The binder covers a mixed surface on its target, the protein with UniProt accession A7TQS6: a hydrophobic patch where strands meet helices, bordered by acidic side chains and some lysines. All structures and binding changes described here are computed predictions, not measurements.

Target sequence: MNEDGSVCNKILIAFQDNDQIANLKESVLGEVFRLDKANTNHDENIIKGLTWSTKYYEVRYDLYVDTFDDFEEWCKDLISSEYDDLREVLSGIIVIDSYTMEKDKIDQNKLLGQLGSVLQDKFFVFMNTNKDISQDVIDELNDDNSMQLTSDSGNSVEIINYHNVSNLKLNQYNEKIGFERVREIIDTCEWSGGHRVQTVEAKADSTDVDLESVFNRLKEARLKYLEIEDEDEREQFALEISNEFAEFLQ

Starting binder: MSTEELMEELQRLWEEARSTDDPEKFRELLERMLELAQEAMELAENTEDPELRERYRRAMERLIKMIQRAIDAVDNGDLKRARRLLMWIEILMDLYHRLF

Co-folded model of the target and the binder:
């Protein structure tokens, strides 16, 4: 790869344009991305330089906020081969719209499956605003979508209820739901350019550990490894170093 | 003009197009963006590394197609679609900016 610039991850989030869109944007952007109303201009559809932080890593990303009138039209554009490069640059897609159970109106599940099939290792979330669909039905839909993947390299959509009508924290399988599930999906997606973060709790518990000394030790080990020409001796050295640092960093 | 300078000017035109309310001005800016992307594709032929040259050419070709779709949307009176395509154009511009 000849790309030497900084890696910048991108998330596309798209809202169906309806009379609730302002409230939905405020809620979803606030709960998922920690963007409050004071920090988000309603006219800004592109928010660059955000940081996604977990206790294990931090990455930088840009957030693209789209709107659409017709999901079918929007989705078909995104599926087409003309947008291959667009899809490749994304870390994932979140769509906010009403999920319909009506078979005859729009084959929404077919479109979600088609988009999922071209979204390789990118996350794909459909946040359902339809209050009439229970969590148990959502769980069955997600199981069915997962089983119906036709490509090993594709990804299935995960449908997540926006409304928590039952006021539950977990579904019937003890899995997170709602906004916490969306954040969990983003926490575990395929980012580029992340780096490990040392947590405050780990630092407090490790008063005997000198991190500068550990880094210096790793640097010395790398230099010694590169100097060893004998294959068997090199392998044994690597094993010794791995054991030393595994024990040291517990 | 270097490829990097062309992309910076393309970004400037994009920002101006995003901020204008006048459909005629909006279309004019899209046309200027199209001309600039076409120049960048022609300049990419002068790139010495064959693999990098092909990547630049392919990138500009796809960007050109997307700008053309935005212009077509304006000509069809679908300004909402044209403005959506402008956002997607920025995503592609940012991707391709990394190539140089």
């Amino acid at each position: 790869m000849n790309e030497d610039g900084s890696v910048c991850n991108k998330i596309l989030i798209a809202f169906q344009d309806n009379d609730q869109i302002a409230n939905l944007k405020e809620s979803v952007l606030g709960e998922v991305f920690r963007l409050d109303k004071a920090n988000t201009n309603h006219d800004e559809n592109i928010i660059k330089g955000l940081t996604w932080s977990t206790k294990y890593y931090e990455v930088r990303y840009d957030l693209y906020v789209d709107t659409f009138d017709d999901f079918e039209e929007w989705c078909k554009d995104l599926i087409s081969s003309e947008y291959d490069d667009l899809r490749e640059v994304l870390s994932g897609i979140i769509v906010i719209d009403s999920y319909t159970m009506e078979k005859d109106k729009i084959d929404q599940n077919k479109l979600l499956g088609q988009l999922g099939s071209v979204l390789q290792d990118k996350f794909f979330v459909f946040m359902n605003t339809n209050k009439d669909i229970s969590q148990d039905v959502i769980d069955e839909l997600n199981d069915d979508n997962s089983m119906q993947l036709t490509s090993d390299s594709g990804n299935s959509v995960e449908i997540i209820n926006y409304h928590n009508v039952s006021n539950l924290k977990l579904n019937q399988y003890n899995e997170k739901i709602g906004f916490e599930r969306v954040r969990e999906i983003i926490d575990t997606c395929e980012w580029s350019g992340g780096h490990r973060v040392q947590t405050v709790e780990a630092k407090a518990d490790s008063t005997d550990v000198d991190l500068e000394s550990v880094f210096n030790r790793l640097k010395e080990a790398r230099l010694k490894y590169l100097e060893i020409e004998d294959e068997d001796e090199r392998e044994q050295f690597a094993l010794e170093i791995s054991n030393e640092f595994a024990e040291f960093l517990q | 003009m270097s490829t990097e300078e062309l992309m910076e000017e393309l970004q400037r035109l994009w920002e101006e197009a995003r901020s204008t309310d006048d459909p005629e001005k909006f279309r004019e800016l899209l046309e200027r963006m199209l001309e600039l992307a076409q120049e960048a594709m022609e300049l990419a032929e002068n790139t010495e590394d064959p693999e990098l040259r092909e990547r630049y050419r392919r990138a500009m070709e796809r960007l050109i197609k997307m700008i053309q779709r935005a212009i077509d949307a304006v000509d069809n009176g679908d300004l909402k679609r044209a403005r959506r395509l402008l956002m997607w154009i920025e995503i592609l511009m940012d991707l391709y900016h990394r190539l140089f």

This helical minibinder of 100 residues meets the target mainly through helix 4, with help from helix 3. Every mutation is in the binder and is made on the running best.

## Mutant 1

Binder Leu85, on helix 4, grazes target Tyr83. What does Leu85Met do?

Result: Predicted affinity is about unchanged, and the starting design remains the running best. Methionine only brushes target Asp77 and Tyr83, so it probably buries little extra surface.

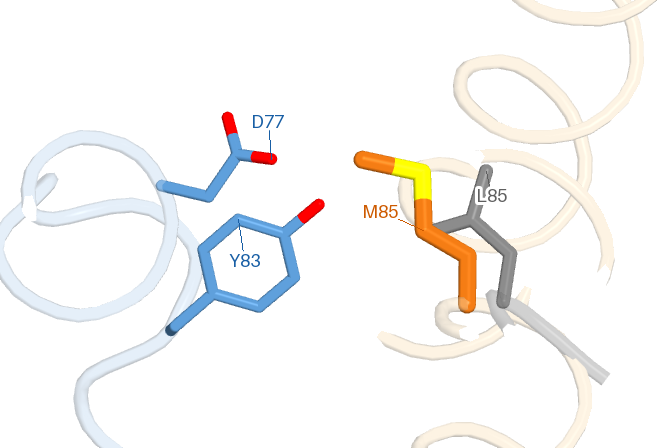
Leu85Met near target Asp77 and Tyr83, with the old side chain gray, the new one orange and target residues blue. Throughout, dashed lines are the polar contacts of just the one model drawn; the discussion ignores those that don't recur across predictions.

## Mutant 2

Binder Gln11, on helix 1, has no lasting contact with the target. Does Gln11Glu matter?

Result: Predicted affinity falls, so glutamine stays. Glutamate finds no partner either, and local contacts do not explain the loss. Added negative charge may be unwelcome near an acidic target.

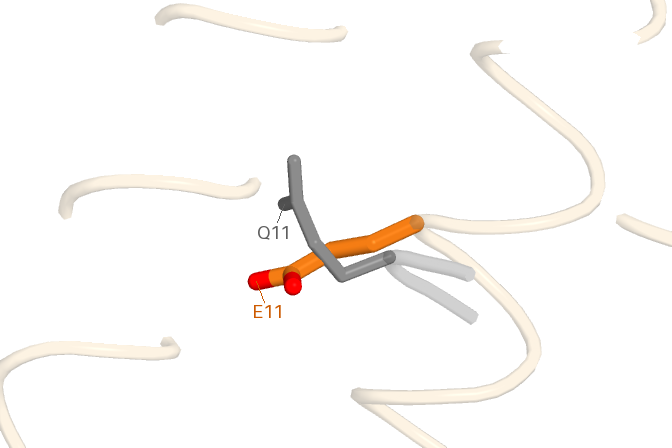
Gln11Glu, with no target residue close enough to show.

## Mutant 3

On helix 3, binder Arg62 forms a salt bridge with target Asp85, while binder Arg69 pairs with target Asp77 and Glu82 and hydrogen-bonds to Tyr83. On helix 4, binder Asp94 pairs with target Lys10 and Lys48, near the like-charged Asp62. What happens with Arg62Val + Arg69His + Asp94Tyr?

Result: Predicted affinity rises, and this becomes the running best. Val62 hardly reaches the target, and His69 hydrogen-bonds to target Glu82. Tyr94 lies against target Met1, Cys8 and Lys10 and hydrogen-bonds to the Cys8 backbone. New packing may outweigh the lost salt bridges, which often contribute little when exposed to water, but no single mutation can take the credit.

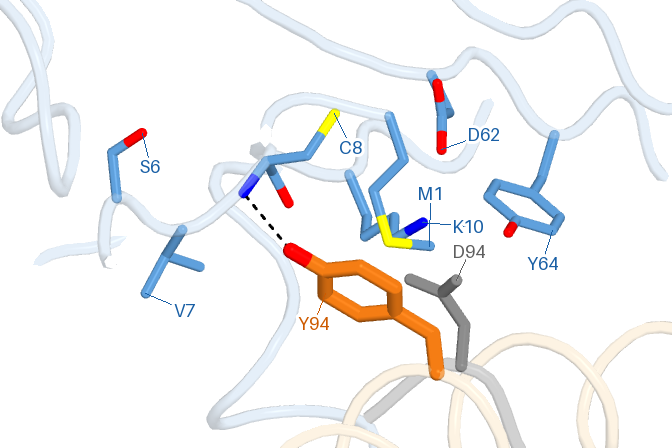
Asp94Tyr among target Met1, Cys8, Lys10 and Asp62.

## Mutant 4

Binder Met66, on helix 3, rests against target Tyr83. On helix 4, Lys80 pairs with target Asp17 and Asp69, while binder His97 has no steady partner. How does Met66Phe + Lys80Arg + His97Glu fare?

Result: The combination is predicted to be tolerated, without gain, and is not kept. Phe66 spreads over target Glu82, Tyr83 and Leu86, the arginine preserves the salt bridges, and the glutamate grazes target Asn2. A broader contact evidently does not guarantee improvement.

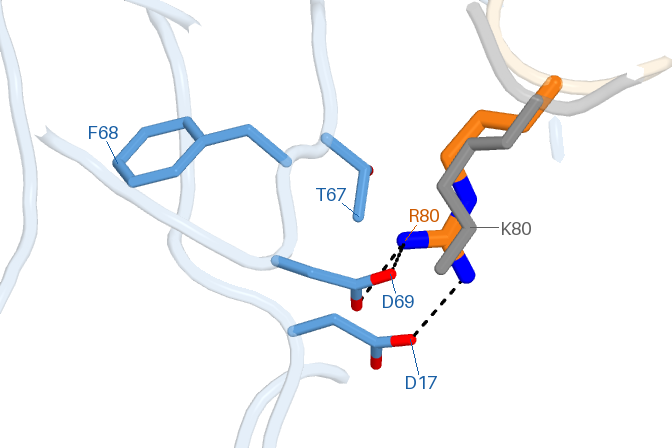
Lys80Arg beside target Asp17, Thr67, Phe68 and Asp69.

## Mutant 5

With binder Lys80 still bridging target Asp17 and Asp69, what does Lys80Arg do alone?

Result: Predicted affinity holds level, and lysine stays. Arginine reaches the same aspartates, suggesting that either positive side chain serves.

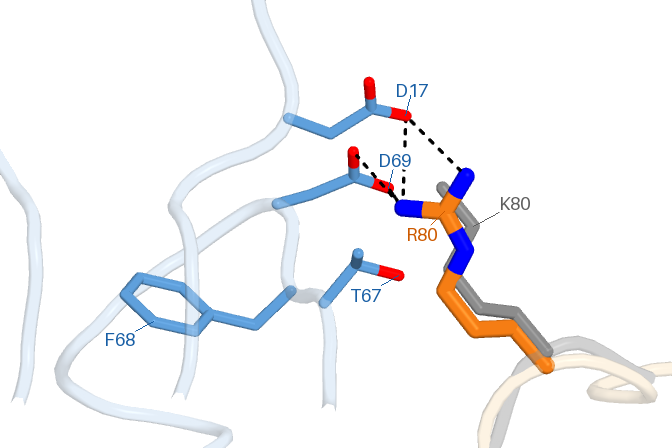
Lys80Arg with target Asp17 and Asp69.

## Mutant 6

Binder Glu15, on helix 1, makes no steady target contact. His69 hydrogen-bonds to target Glu82, and binder Tyr94 covers target Met1, Cys8 and Lys10. Where does Glu15Lys + His69Arg + Tyr94Glu lead?

Result: Predicted affinity is slightly higher, and all three mutations carry forward. Lys15 has no partner, while Arg69 regains its salt bridge to target Glu82 and hydrogen bond to Tyr83. Binder Glu94 pairs with target Lys10 and Lys48, though Asp62 is close. Better charge matching may narrowly repay the loss of the ring.

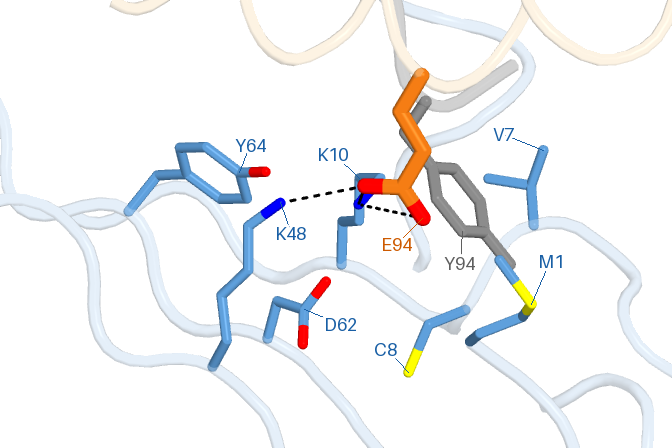
Tyr94Glu among target Cys8, Lys10, Lys48 and Asp62.

## Mutant 7

Along helix 4, binder Leu85 skims target Tyr83, binder Leu95 touches target Val7 and Asp85, and binder Arg98 meets target Gly5, Ser6 and Val7. What follows from Leu85Tyr + Leu95Ile + Arg98Glu?

Result: Predicted affinity scarcely moves, and the running best stands. The tyrosine hydrogen-bonds to target Asp77, the isoleucine adds target Val89, and the glutamate shifts to target Met1. Gains may be offset by losses, including the hydrogen bond from binder Trp88 to target Asp66.

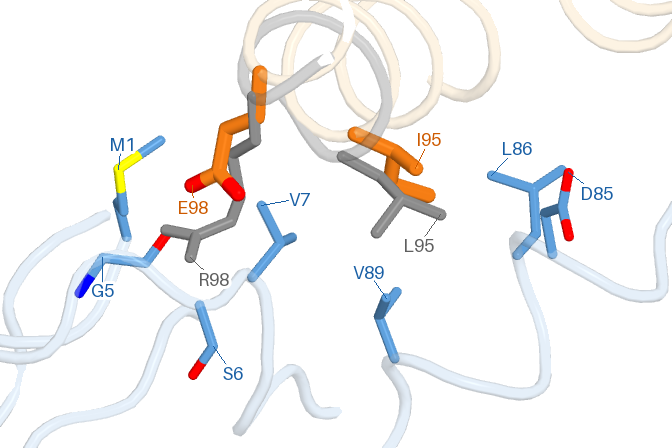
Leu95Ile + Arg98Glu near target Met1, Val7, Asp85 and Val89.

## Mutant 8

Binder Val62 just reaches target Glu82, while binder Leu95 and Arg98 both lean on target Val7. What about Val62Arg + Leu95Ile + Arg98Glu?

Result: This is expected to be a similarly strong binder, and it is set aside. Arg62 recovers its salt bridge to target Asp85, the isoleucine reaches target Val89, and the glutamate meets target Met1 and Ser6. Binder Trp88 again loses its hydrogen bond, perhaps cancelling any benefit.

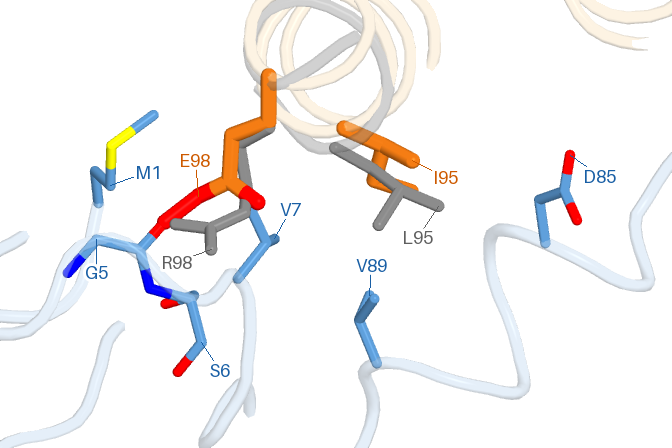
Leu95Ile + Arg98Glu beside target Met1, Ser6, Val7 and Val89.

## Mutant 9

Binder Ile91, midway along helix 4, nestles against target Lys10, Tyr64 and Leu86. Does moving its branch point with Ile91Leu make a difference?

Result: Predicted affinity is much the same, so isoleucine remains. Leucine keeps those neighbors and adds target Val89 and Leu90. In this design, the patch seems to accept either shape.

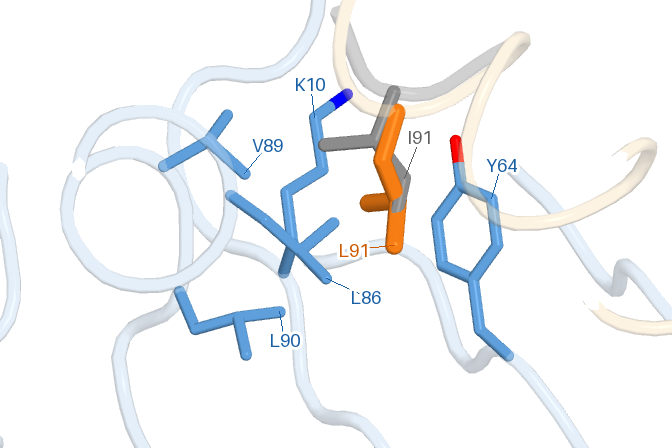
Ile91Leu among target Lys10, Tyr64, Leu86, Val89 and Leu90.

## Mutant 10

Binder Lys80 pairs with target Asp17 and Asp69, and binder His97 still lacks a partner. How does the present running best take Lys80Arg + His97Glu?

Result: The pair is predicted to be tolerated but brings no advantage and is dropped. Arg80 keeps the salt bridges and touches target Thr67, while binder Glu97 stays unengaged, so the chemistry probably changes little.

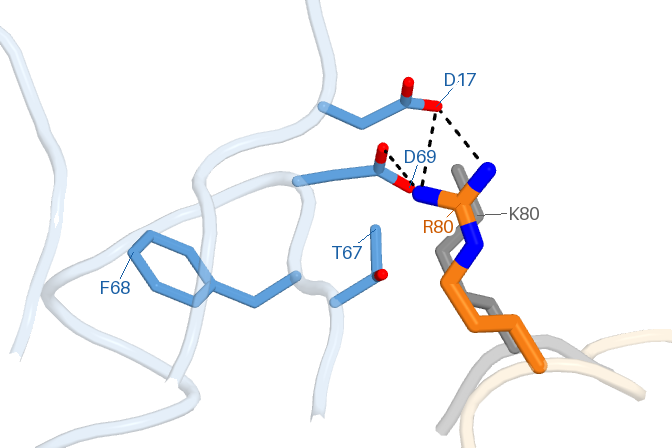
Lys80Arg near target Asp17, Thr67 and Asp69.

## Mutant 11

Binder Arg69 engages target Glu82 and Tyr83. On helix 4, Met87 contacts target Ile46, Tyr64, Val65 and Asp66. Binder Trp88 hydrogen-bonds to target Asp66 amid Trp74, Asp77, Leu78, Tyr83 and Leu86. What does Arg69Tyr + Met87Val + Trp88Tyr bring?

Result: The set is predicted to be advantageous and becomes the running best. Tyr69 hydrogen-bonds to target Glu82, and binder Val87 retains target Ile46 and Tyr64. Binder Tyr88 keeps the hydrogen bond to target Asp66 and contact with Leu78, Tyr83 and Leu86. Smaller side chains may seat helix 4 more comfortably, though this mutant cannot separate their effects.

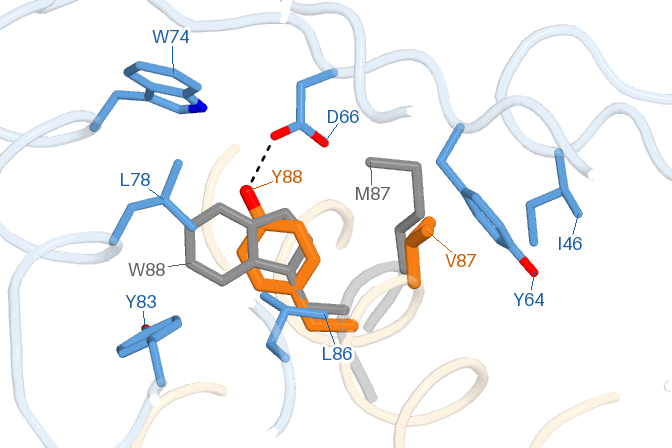
Met87Val + Trp88Tyr against target Ile46, Tyr64, Asp66, Leu78, Tyr83 and Leu86.

## Mutant 12

Binder Lys80 bridges target Asp17 and Asp69, and binder Leu85 now rests on target Tyr83. What is the effect of Lys80Arg + Leu85Tyr?

Result: This mutant is expected to be a weaker binder and is discarded. Arg80 keeps target Asp17 but loses Asp69. Binder Tyr85 hydrogen-bonds to target Asp77, which loses its salt bridge with binder Arg81. Disturbing this charged network may be the cost.

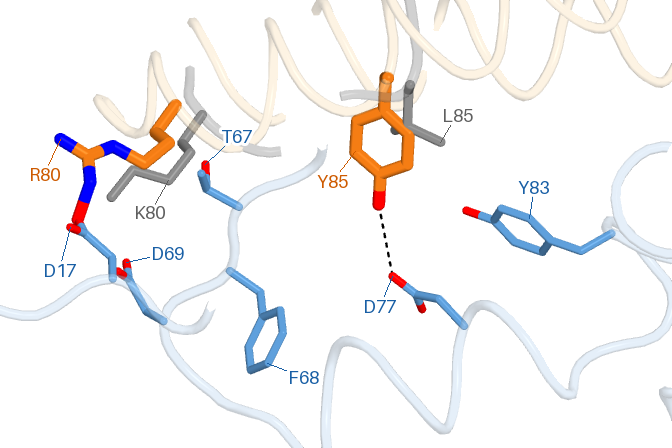
Lys80Arg + Leu85Tyr with target Asp17, Asp69, Asp77 and Tyr83.

## Mutant 13

Binder Tyr69 hydrogen-bonds to target Glu82. What happens when Tyr69Arg alone restores the original residue?

Result: Predicted affinity is lower, and tyrosine stays. Arginine forms salt bridges with target Asp77 and Glu82 and touches Tyr83, but binder Met66 loses target Glu82 and binder Arg18 loses target Ile46. Tyrosine may support the surrounding packing better.

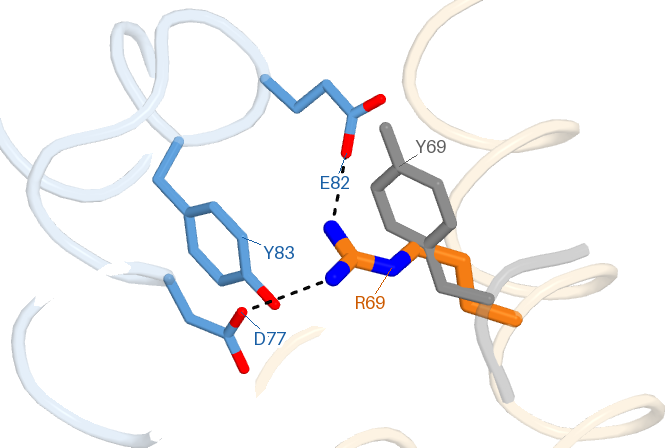
Tyr69Arg beside target Asp77, Glu82 and Tyr83.

## Mutant 14

Binder Val62 brushes target Glu82, and binder Ile91 sits against target Lys10, Tyr64 and Leu86. How does Val62Arg + Ile91Leu turn out?

Result: Predicted affinity falls sharply, and neither mutation is kept. Arg62 pairs with target Asp84 and Asp85, while the leucine keeps isoleucine's neighbors. Binder Arg18 and Met66 lose the same contacts as in mutant 13, but this hardly explains so large a drop. Each mutation appeared earlier in a neutral mutant, so their combination or the changed surroundings may be responsible.

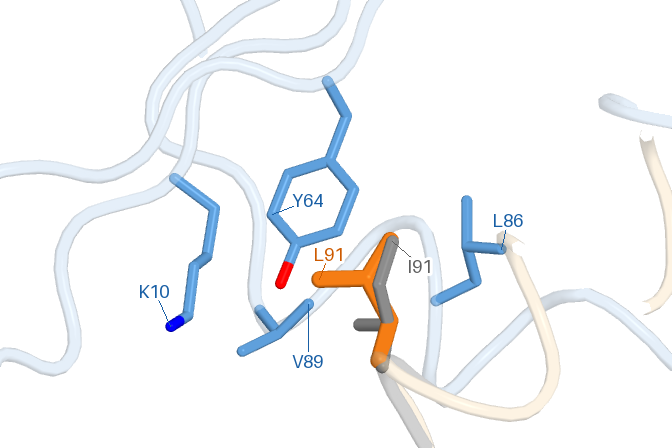
Ile91Leu near target Lys10, Tyr64, Leu86 and Val89.

## What the predictions favor

The overall best is mutant 11, with predicted affinity far higher than at the start. It carries Glu15Lys + Arg62Val + Arg69Tyr + Met87Val + Trp88Tyr + Asp94Glu.

Final binder: MSTEELMEELQRLWKEARSTDDPEKFRELLERMLELAQEAMELAENTEDPELRERYRRAMEVLIKMIQYAIDAVDNGDLKRARRLLVYIEILMELYHRLF

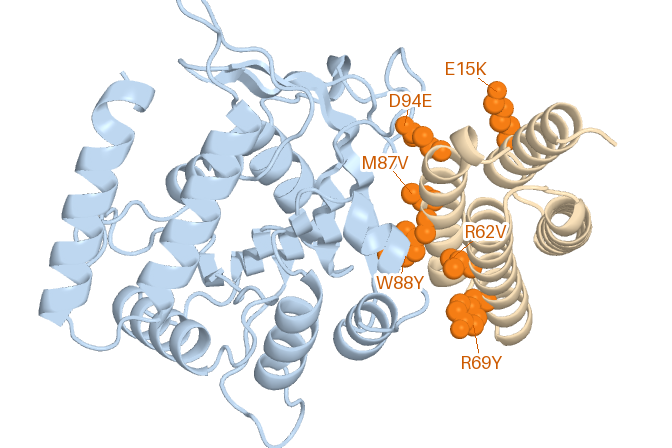
The final complex, with the target pale blue, the binder pale orange and side chains that differ from the start as orange spheres.

The predictions favor a hydrophobic face on helix 4, with binder Val87, Ile91, Leu92 and Leu95 covering target Ile46, Tyr64, Leu86 and Val89. At its center, position 88 suits an aromatic side chain that can hydrogen-bond to target Asp66.

Complementary charges flank this face: positive at binder 80, 81 and 84 for target Asp17, Asp69, Glu73 and Asp77, and negative at binder 90 and 94 for target Lys10 and Lys48. On helix 3, tyrosine is favored over arginine at 69, the only retained mutation tested in isolation.

In this final setting, the predictions argue against restoring Arg69, combining Arg62 with Leu91, or combining Arg80 with Tyr85. Glutamate at binder 11 is also disfavored in the starting design. Extra salt bridges at the rim seem a poor trade when nearby packing is lost.